A minibinder against a NIPSNAP family protein

An arginine on one of the target's helices met the binder in two ways, pairing with an acidic side chain and hydrogen bonding to the backbone at the very end of the chain. The target was a NIPSNAP family protein from Alphaproteobacteria, and its partner was an 89-residue minibinder. All structures and outcomes described here were computed, and none was measured.

Target sequence: MIIEKRTYTLRPGGTAQYMEIYQKFGLRVQTKILGGLVGWYHPEVGELNQIVHMWAYKTLAERTRRRAKLQKTKEWQTYLAKQREAELIIKQDSQILIPASWSPVPKIK

Starting binder: HELEKNIPAGLEPLDRILLLHILMQNNANDPEKVQAYNDRIEELAKENGFTYKVLKELVFDPNEPPDGEVEVTLPDGETITLPFVRFDQ

Predicted complex (target, then binder):
Amino acid sequence: MIIEKRTYTLRPGGTAQYMEIYQKFGLRVQTKILGGLVGWYHPEVGELNQIVHMWAYKTLAERTRRRAKLQKTKEWQTYLAKQREAELIIKQDSQILIPASWSPVPKIK
Amino acid sequence: HELEKNIPAGLEPLDRILLLHILMQNNANDPEKVQAYNDRIEELAKENGFTYKVLKELVFDPNEPPDGEVEVTLPDGETITLPFVRFDQ
């Protein structure tokens, strides 16, 4: 099992609009196709112009397959177009994490 | 290789390719780095007997997301598609 931690740096004041667009247009299709949402966060203190979300996958190959499938959906492409139009993202970063043996096990549909 | 300094040693070749793909997407705003990662993925695939096939040639446009797609086929016939999308969220 692997965990992908995705961190987006947003323009100042962009978090609320980003979250609104995501909830309306992206959340449903992404959670359906990726299947392993661990959590979705934004900082209350520190780096305030960020969002953080984590996804569980069985393997790197399964991650790549599921994300390629997501990319091909009309719903996801509509969501991406809305986020491009809003111009909120300054930077995207991704880390691959290995769970400790004692970590809670996320469910993957 | 300098592109792999942040990738653990001893990984299986496929997993190393898939991590390079993630690093490429993390550097999507730098066309020279994206090209270097793509060339390294192709090199590593060939070194390990994988088939590397360009499904869509990599195109950079400052006003559009970068676009491209490759297919890697393992010796056992398993295939993995690697889309090169700039902001794949």

The arginine was target R67, which joined R6 in salt bridges to binder D88. The binder's terminal Q89 occupied a pocket lined by target Y8, Y18, Y79, L80, Q83 and I89. The binder's first helix lay against a patch that included target L60, A61, T64 and I96. Each round was compared with the current lead, initially the starting design, and all substitutions were in the binder.

Round 1 combined Q25K and T81F. Q25 had only grazed target R63, and T81 had brushed target T64 and A68. The calculation strongly disfavored the pair. No reliable pose emerged, and such marginal starting contacts did not explain the loss.

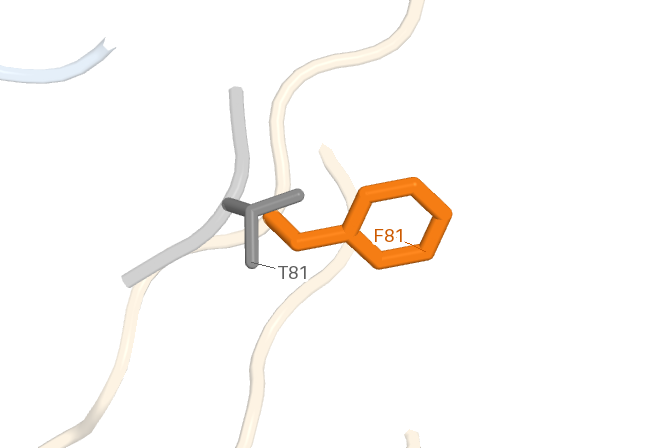
T81F is shown with no target residue near enough to draw; in the close-ups, old side chains are gray, new ones orange and target residues blue. Only one of the repeated predictions is pictured each time, with dashes for its possible hydrogen bonds; the text goes by what most predictions agree on, which may be fewer bonds.

Round 2 tried N26L and E69H. N26 had rested on target S94 and hydrogen bonded to its backbone, while E69 scarcely reached target K72. The variant was predicted to be very damaging. Leucine still touched S94, but its side chain could not hydrogen bond, and binder Q89 lost contacts with target Q83 and Q92. A hydrocarbon may have been a poor partner for the polar backbone of a strand.

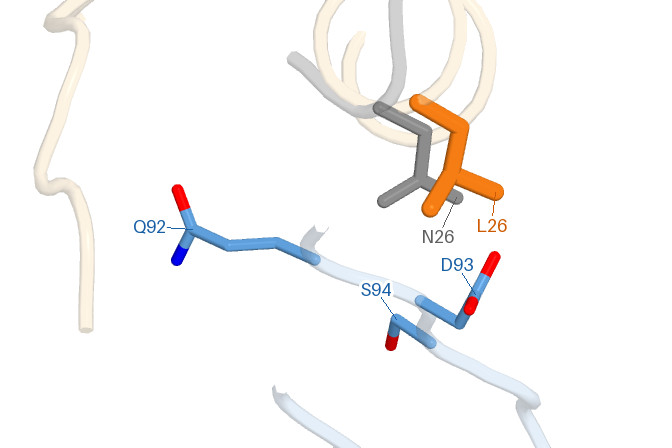
N26L is shown beside target Q92, D93 and S94.

In round 3, N26T replaced the asparagine bonded to target S94, and Q89Y replaced the glutamine bonded to target Y18 and Y79. Together they were predicted to be tolerated, and the lead stayed unchanged. Threonine made only glancing contacts. Tyrosine packed in the pocket without those side-chain bonds, while binder D88 gained backbone hydrogen bonds to target R6 and Q92, which may have compensated.

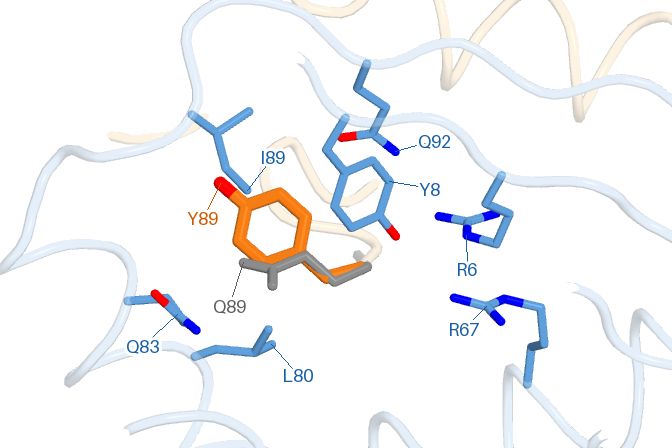
Q89Y is shown among target R6, Y8, R67, L80, Q83, I89 and Q92.

Round 4 paired L44I, in the second helix and without lasting target contact, with F87G, which removed a loop ring resting on target Q92. The calculation was indifferent, and neither was kept. I44 remained off the interface and G87 hardly met the target, but binder D88 gained hydrogen bonds to target R6, Q71 and Q92. The ring appeared dispensable in this setting.

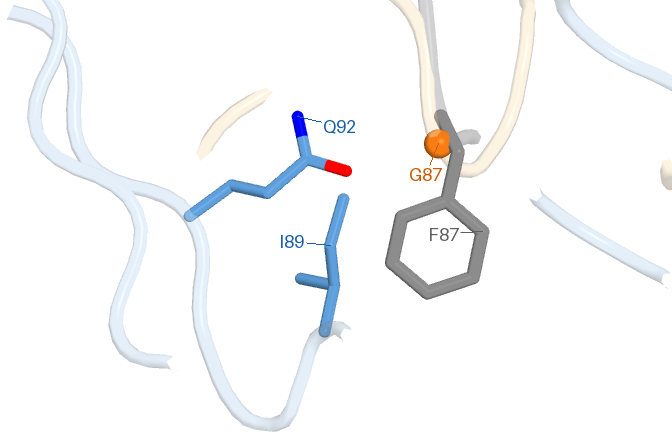
F87G is shown near target I89 and Q92.

Round 5 introduced L19D and L82N. L19 had packed against target L60 and I96, whereas L82 only skimmed target T64. The predicted damage was large. The model gave no dependable pose, plausibly because a carboxylate is costly to strip of water between two hydrophobic side chains, although L82N could also have contributed.

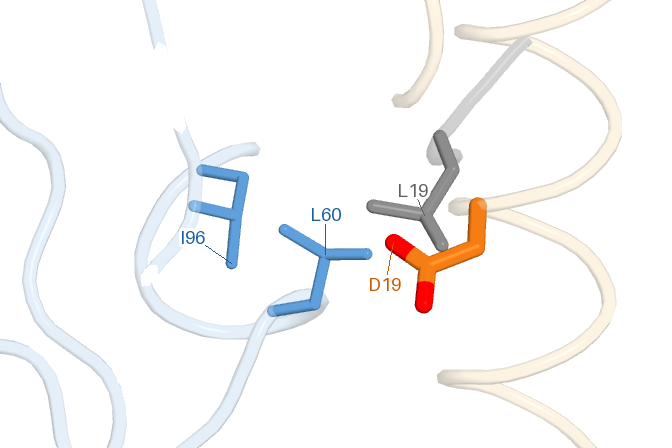
L19D is shown with target L60 and I96.

Round 6 changed neighbors on the first helix with L18I and L19R. L18 had covered target L60, A61 and T64, and L19 had spanned target L60 and I96. This variant was heavily disfavored by the calculation. It could not be placed with confidence, suggesting that positive charge suited position 19 no better than negative, though the isoleucine's share was unknown.

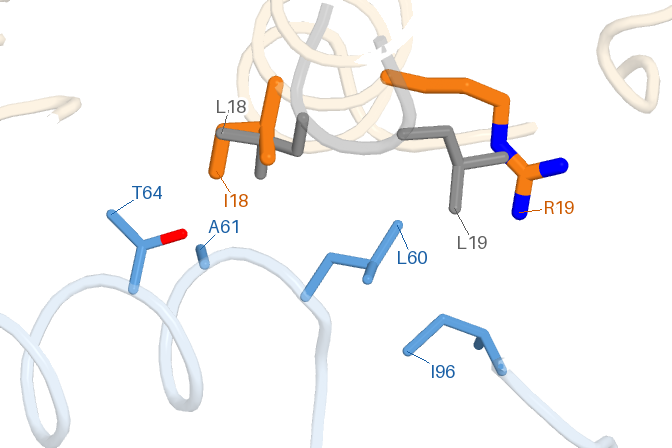
L18I and L19R are shown against target L60, A61, T64 and I96.

In round 7, I22G removed a side chain lying on target R63 and I96, and F87S removed the ring on target Q92. The combination was predicted to be severely damaging. No convincing complex formed. Since loss of the ring had been tolerated in round 4, suspicion fell on G22, which offered no side-chain packing and could have loosened the helix.

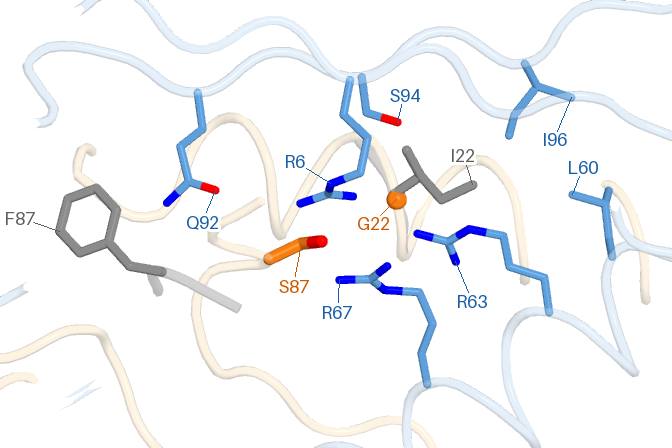
F87S and I22G are laid onto the earlier design's pose, near target residues including R63, Q92 and I96.

Round 8 tested N26H and D88Y, replacing the partner of target S94 and the aspartate that bridged target R6 and R67. The pair was predicted to be neutral and was not adopted. Histidine hydrogen bonded to S94, and tyrosine lay against R67 while hydrogen bonding to it and to target R63. These interactions apparently made up for the lost salt bridges.

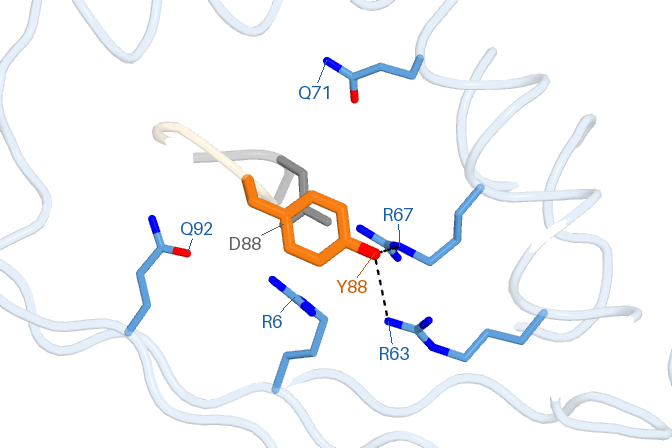
D88Y is shown with target R6, R63, R67, Q71 and Q92.

Round 9 brought L18W to the leucine on target L60, A61 and T64, and Q89I to the glutamine in the pocket. The calculation disfavored them by a wide margin. The pose shifted, leaving tryptophan just brushing T64 and separating binder L19 from target I96. The new isoleucine packed in the pocket without bonding to its tyrosines. The bulky indole may have dislodged the helix, but its effect was not isolated.

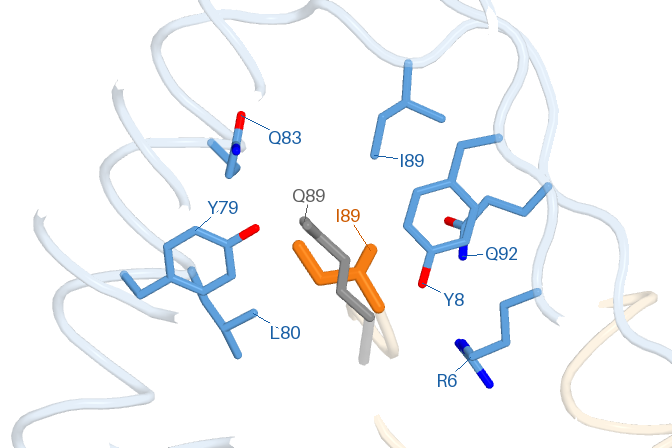
Q89I is shown among target R6, Y8, Y79, L80, Q83, I89 and Q92.

In round 10, N26D and Q89M replaced the amides bonded to target S94 and to target Y18 and Y79, respectively. Heavy damage was predicted, with no trustworthy pose. Neither new side chain could donate a hydrogen bond, but that was at most a partial explanation, because round 3 had lost the same bonds without penalty.

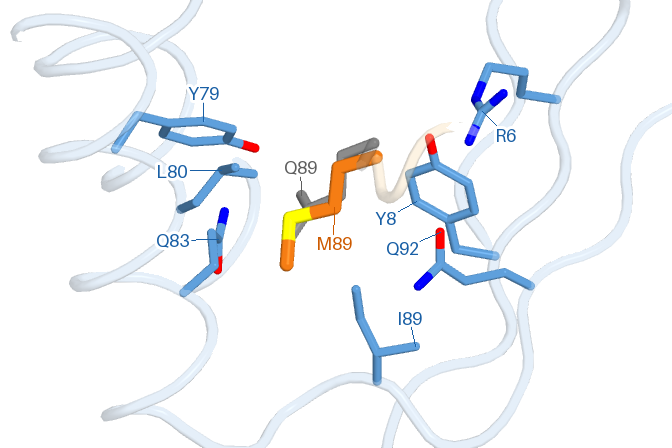
Q89M is shown with target R6, Y8, Y79, L80, Q83, I89 and Q92.

Round 11 combined D15L and L19K. Both original residues had leaned on target L60, and L19 also on target I96. The variant was sharply disfavored by the calculation. Its placement was uncertain, as with the other charged residues at position 19. Each had come with a second substitution, but the pattern suggested that this hydrophobic patch resisted charge.

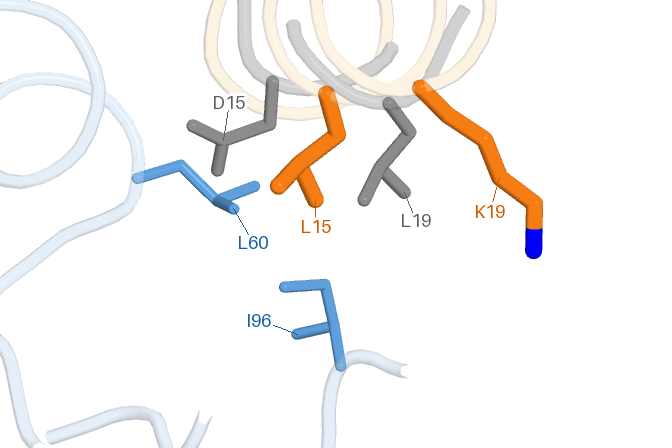
L19K and D15L are laid onto the earlier design's pose beside target L60 and I96.

Round 12 joined L18I, at the contact with target L60, A61 and T64, to I22K, at the contact with target R63 and I96. These were predicted to be damaging. I18 kept L60 and A61 but lost T64, K22 found no steady partner, and binder N26 lost its bond to target S94. Repulsion from R63 may have turned the lysine away.

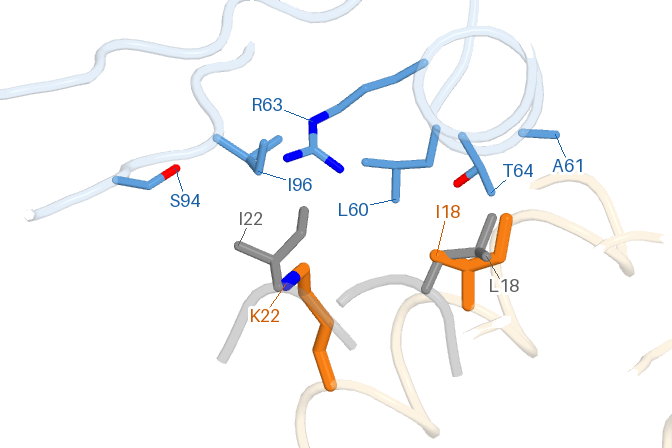
L18I and I22K are shown with target L60, A61, R63, T64, S94 and I96.

Round 13 made the substitutions N26E and L82I, where asparagine had bonded to target S94 and leucine had grazed target T64. The calculation disfavored the result. Both new residues touched those partners only faintly, and binder I22 came off target R63. Glutamate, longer and unable to donate a hydrogen bond, probably fitted the strand poorly.

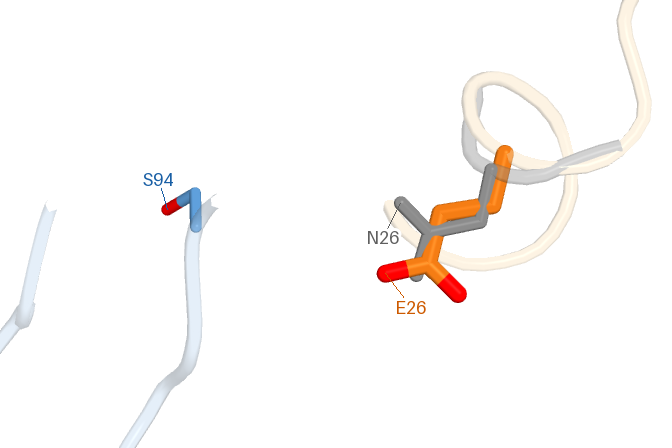
N26E is shown beside target S94, with the old binder laid onto the new pose.

In round 14, I22D replaced the isoleucine on target R63 and I96, and Q89L replaced the pocket glutamine. The changes were predicted to be damaging. D22 formed a salt bridge with R63, and leucine packed in the pocket as far as target W76, yet binder L19 lost target I96 and binder N26 lost its bond to target S94. A new ion pair seemingly did not repay the lost helix packing and hydrogen bonds.

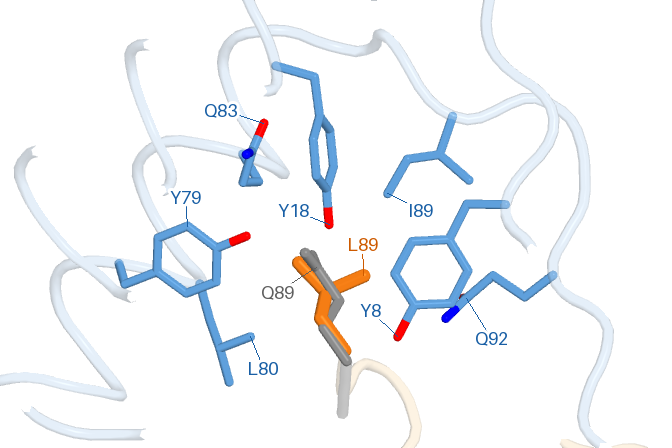
Q89L is shown among target Y8, Y18, Y79, L80, Q83, I89 and Q92.

Round 15 paired P83E, at a third-strand position with no lasting target contact, with Q89G, which removed the side chain bonded to target Y18 and Y79. The pair was favored by the calculation and became the current lead. E83 packed against target Q71, and G89 kept backbone hydrogen bonds to target Y8, Q30 and Q92. Binder F87 now reached target Y8, Y18 and L80, apparently taking over part of the vacated pocket. Removing proline may also have eased the strand, so neither substitution could be credited alone.

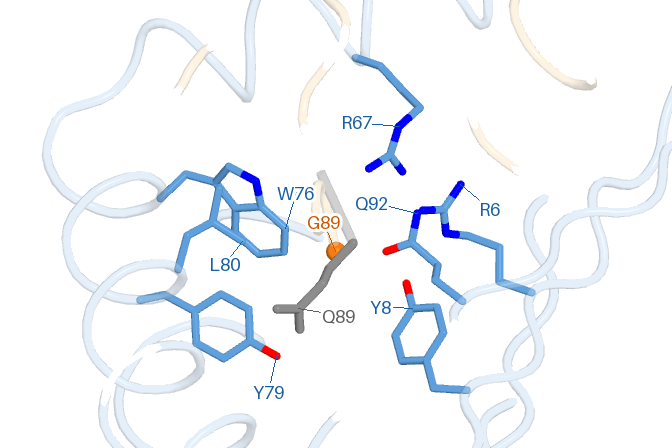
Q89G is shown with target R6, Y8, R67, W76, Y79, L80 and Q92.

Round 16 applied N26Q and I80Q to this lead, in which N26 touched target D93 and bonded to the S94 backbone, while I80 rested on target T64. The variant was predicted to be far more damaging than helpful, falling well below the current lead. No reliable pose remained. An extra methylene may have misplaced the amide at position 26, or the polar side chain at 80 may have weakened the strand's packing.

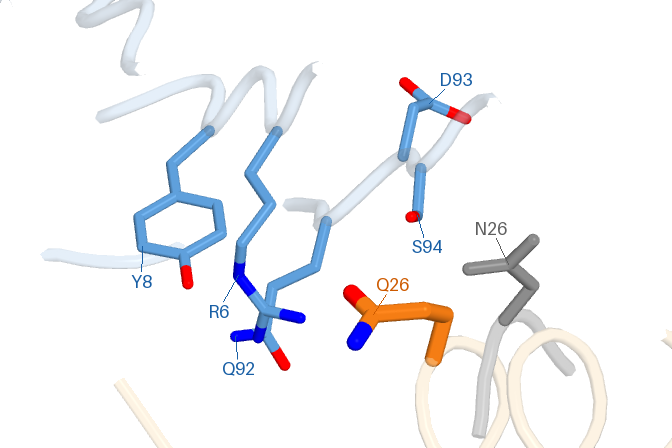
N26Q is shown near target R6, Y8, Q92, D93 and S94.

Round 17 tried I80Y and G89Q on the same lead, altering the isoleucine on target T64 and the glycine held by backbone bonds to target Y8, Q30 and Q92. The pair was predicted to be advantageous and was kept. Y80 spread across target A61, T64 and R65 and hydrogen bonded to R65. Glutamine refilled the pocket and bonded to target Y18 and Y79, while binder F87 moved to target I90 and K91. Either the broader aromatic contact or the restored pocket bonds could have supplied the gain.

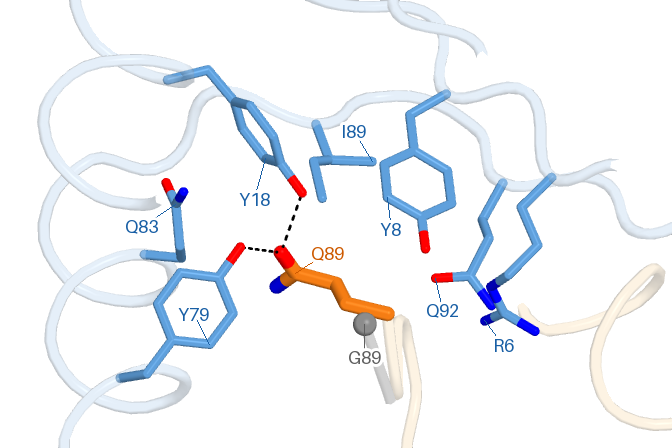
G89Q is shown among target R6, Y8, Y18, Y79, Q83, I89 and Q92.

The round 17 design was the best overall, with a confidently modelled interface, and the calculation strongly favored it over the start. Because position 89 had returned to glutamine, that advantage belonged to I80Y and P83E taken together.

Final binder: HELEKNIPAGLEPLDRILLLHILMQNNANDPEKVQAYNDRIEELAKENGFTYKVLKELVFDPNEPPDGEVEVTLPDGETYTLEFVRFDQ

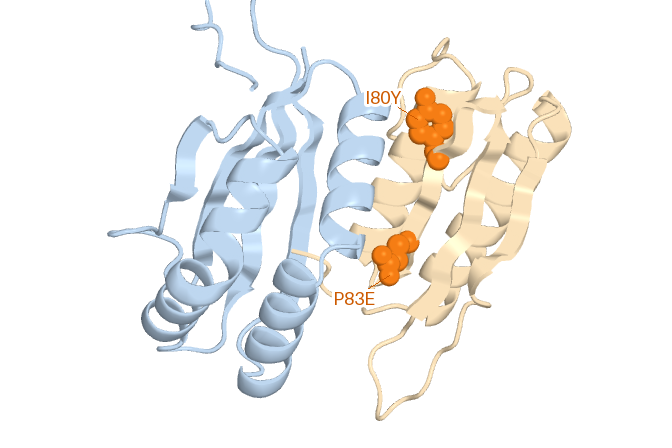
The whole final complex is shown with the target pale blue, the binder pale orange and the side chains that differ from the start as orange spheres.

The predictions favored a binder helix with aliphatic side chains, L18, L19 and I22, facing the patch around target L60 and I96. Every variant with charge at 19 or 22, glycine at 22, or isoleucine or tryptophan at 18 fared worse. Beside target S94, binder position 26 was served by a compact, neutral, polar residue: asparagine was retained, threonine and histidine appeared in tolerated variants, and leucine, glutamine and the acids appeared in disfavored ones.

On the binder's third strand, the predictions favored tyrosine at 80, against target R65, together with glutamate at 83. Position 88 suited a partner for the target's arginines, either aspartate or a hydrogen-bonding tyrosine. The tyrosine-lined pocket was best served by binder Q89, although tyrosine there, or glycine with F87 moving in, was also accommodated, whereas variants with isoleucine, leucine or methionine at 89 lost ground. Because substitutions always came in pairs, each of these preferences remained an inference.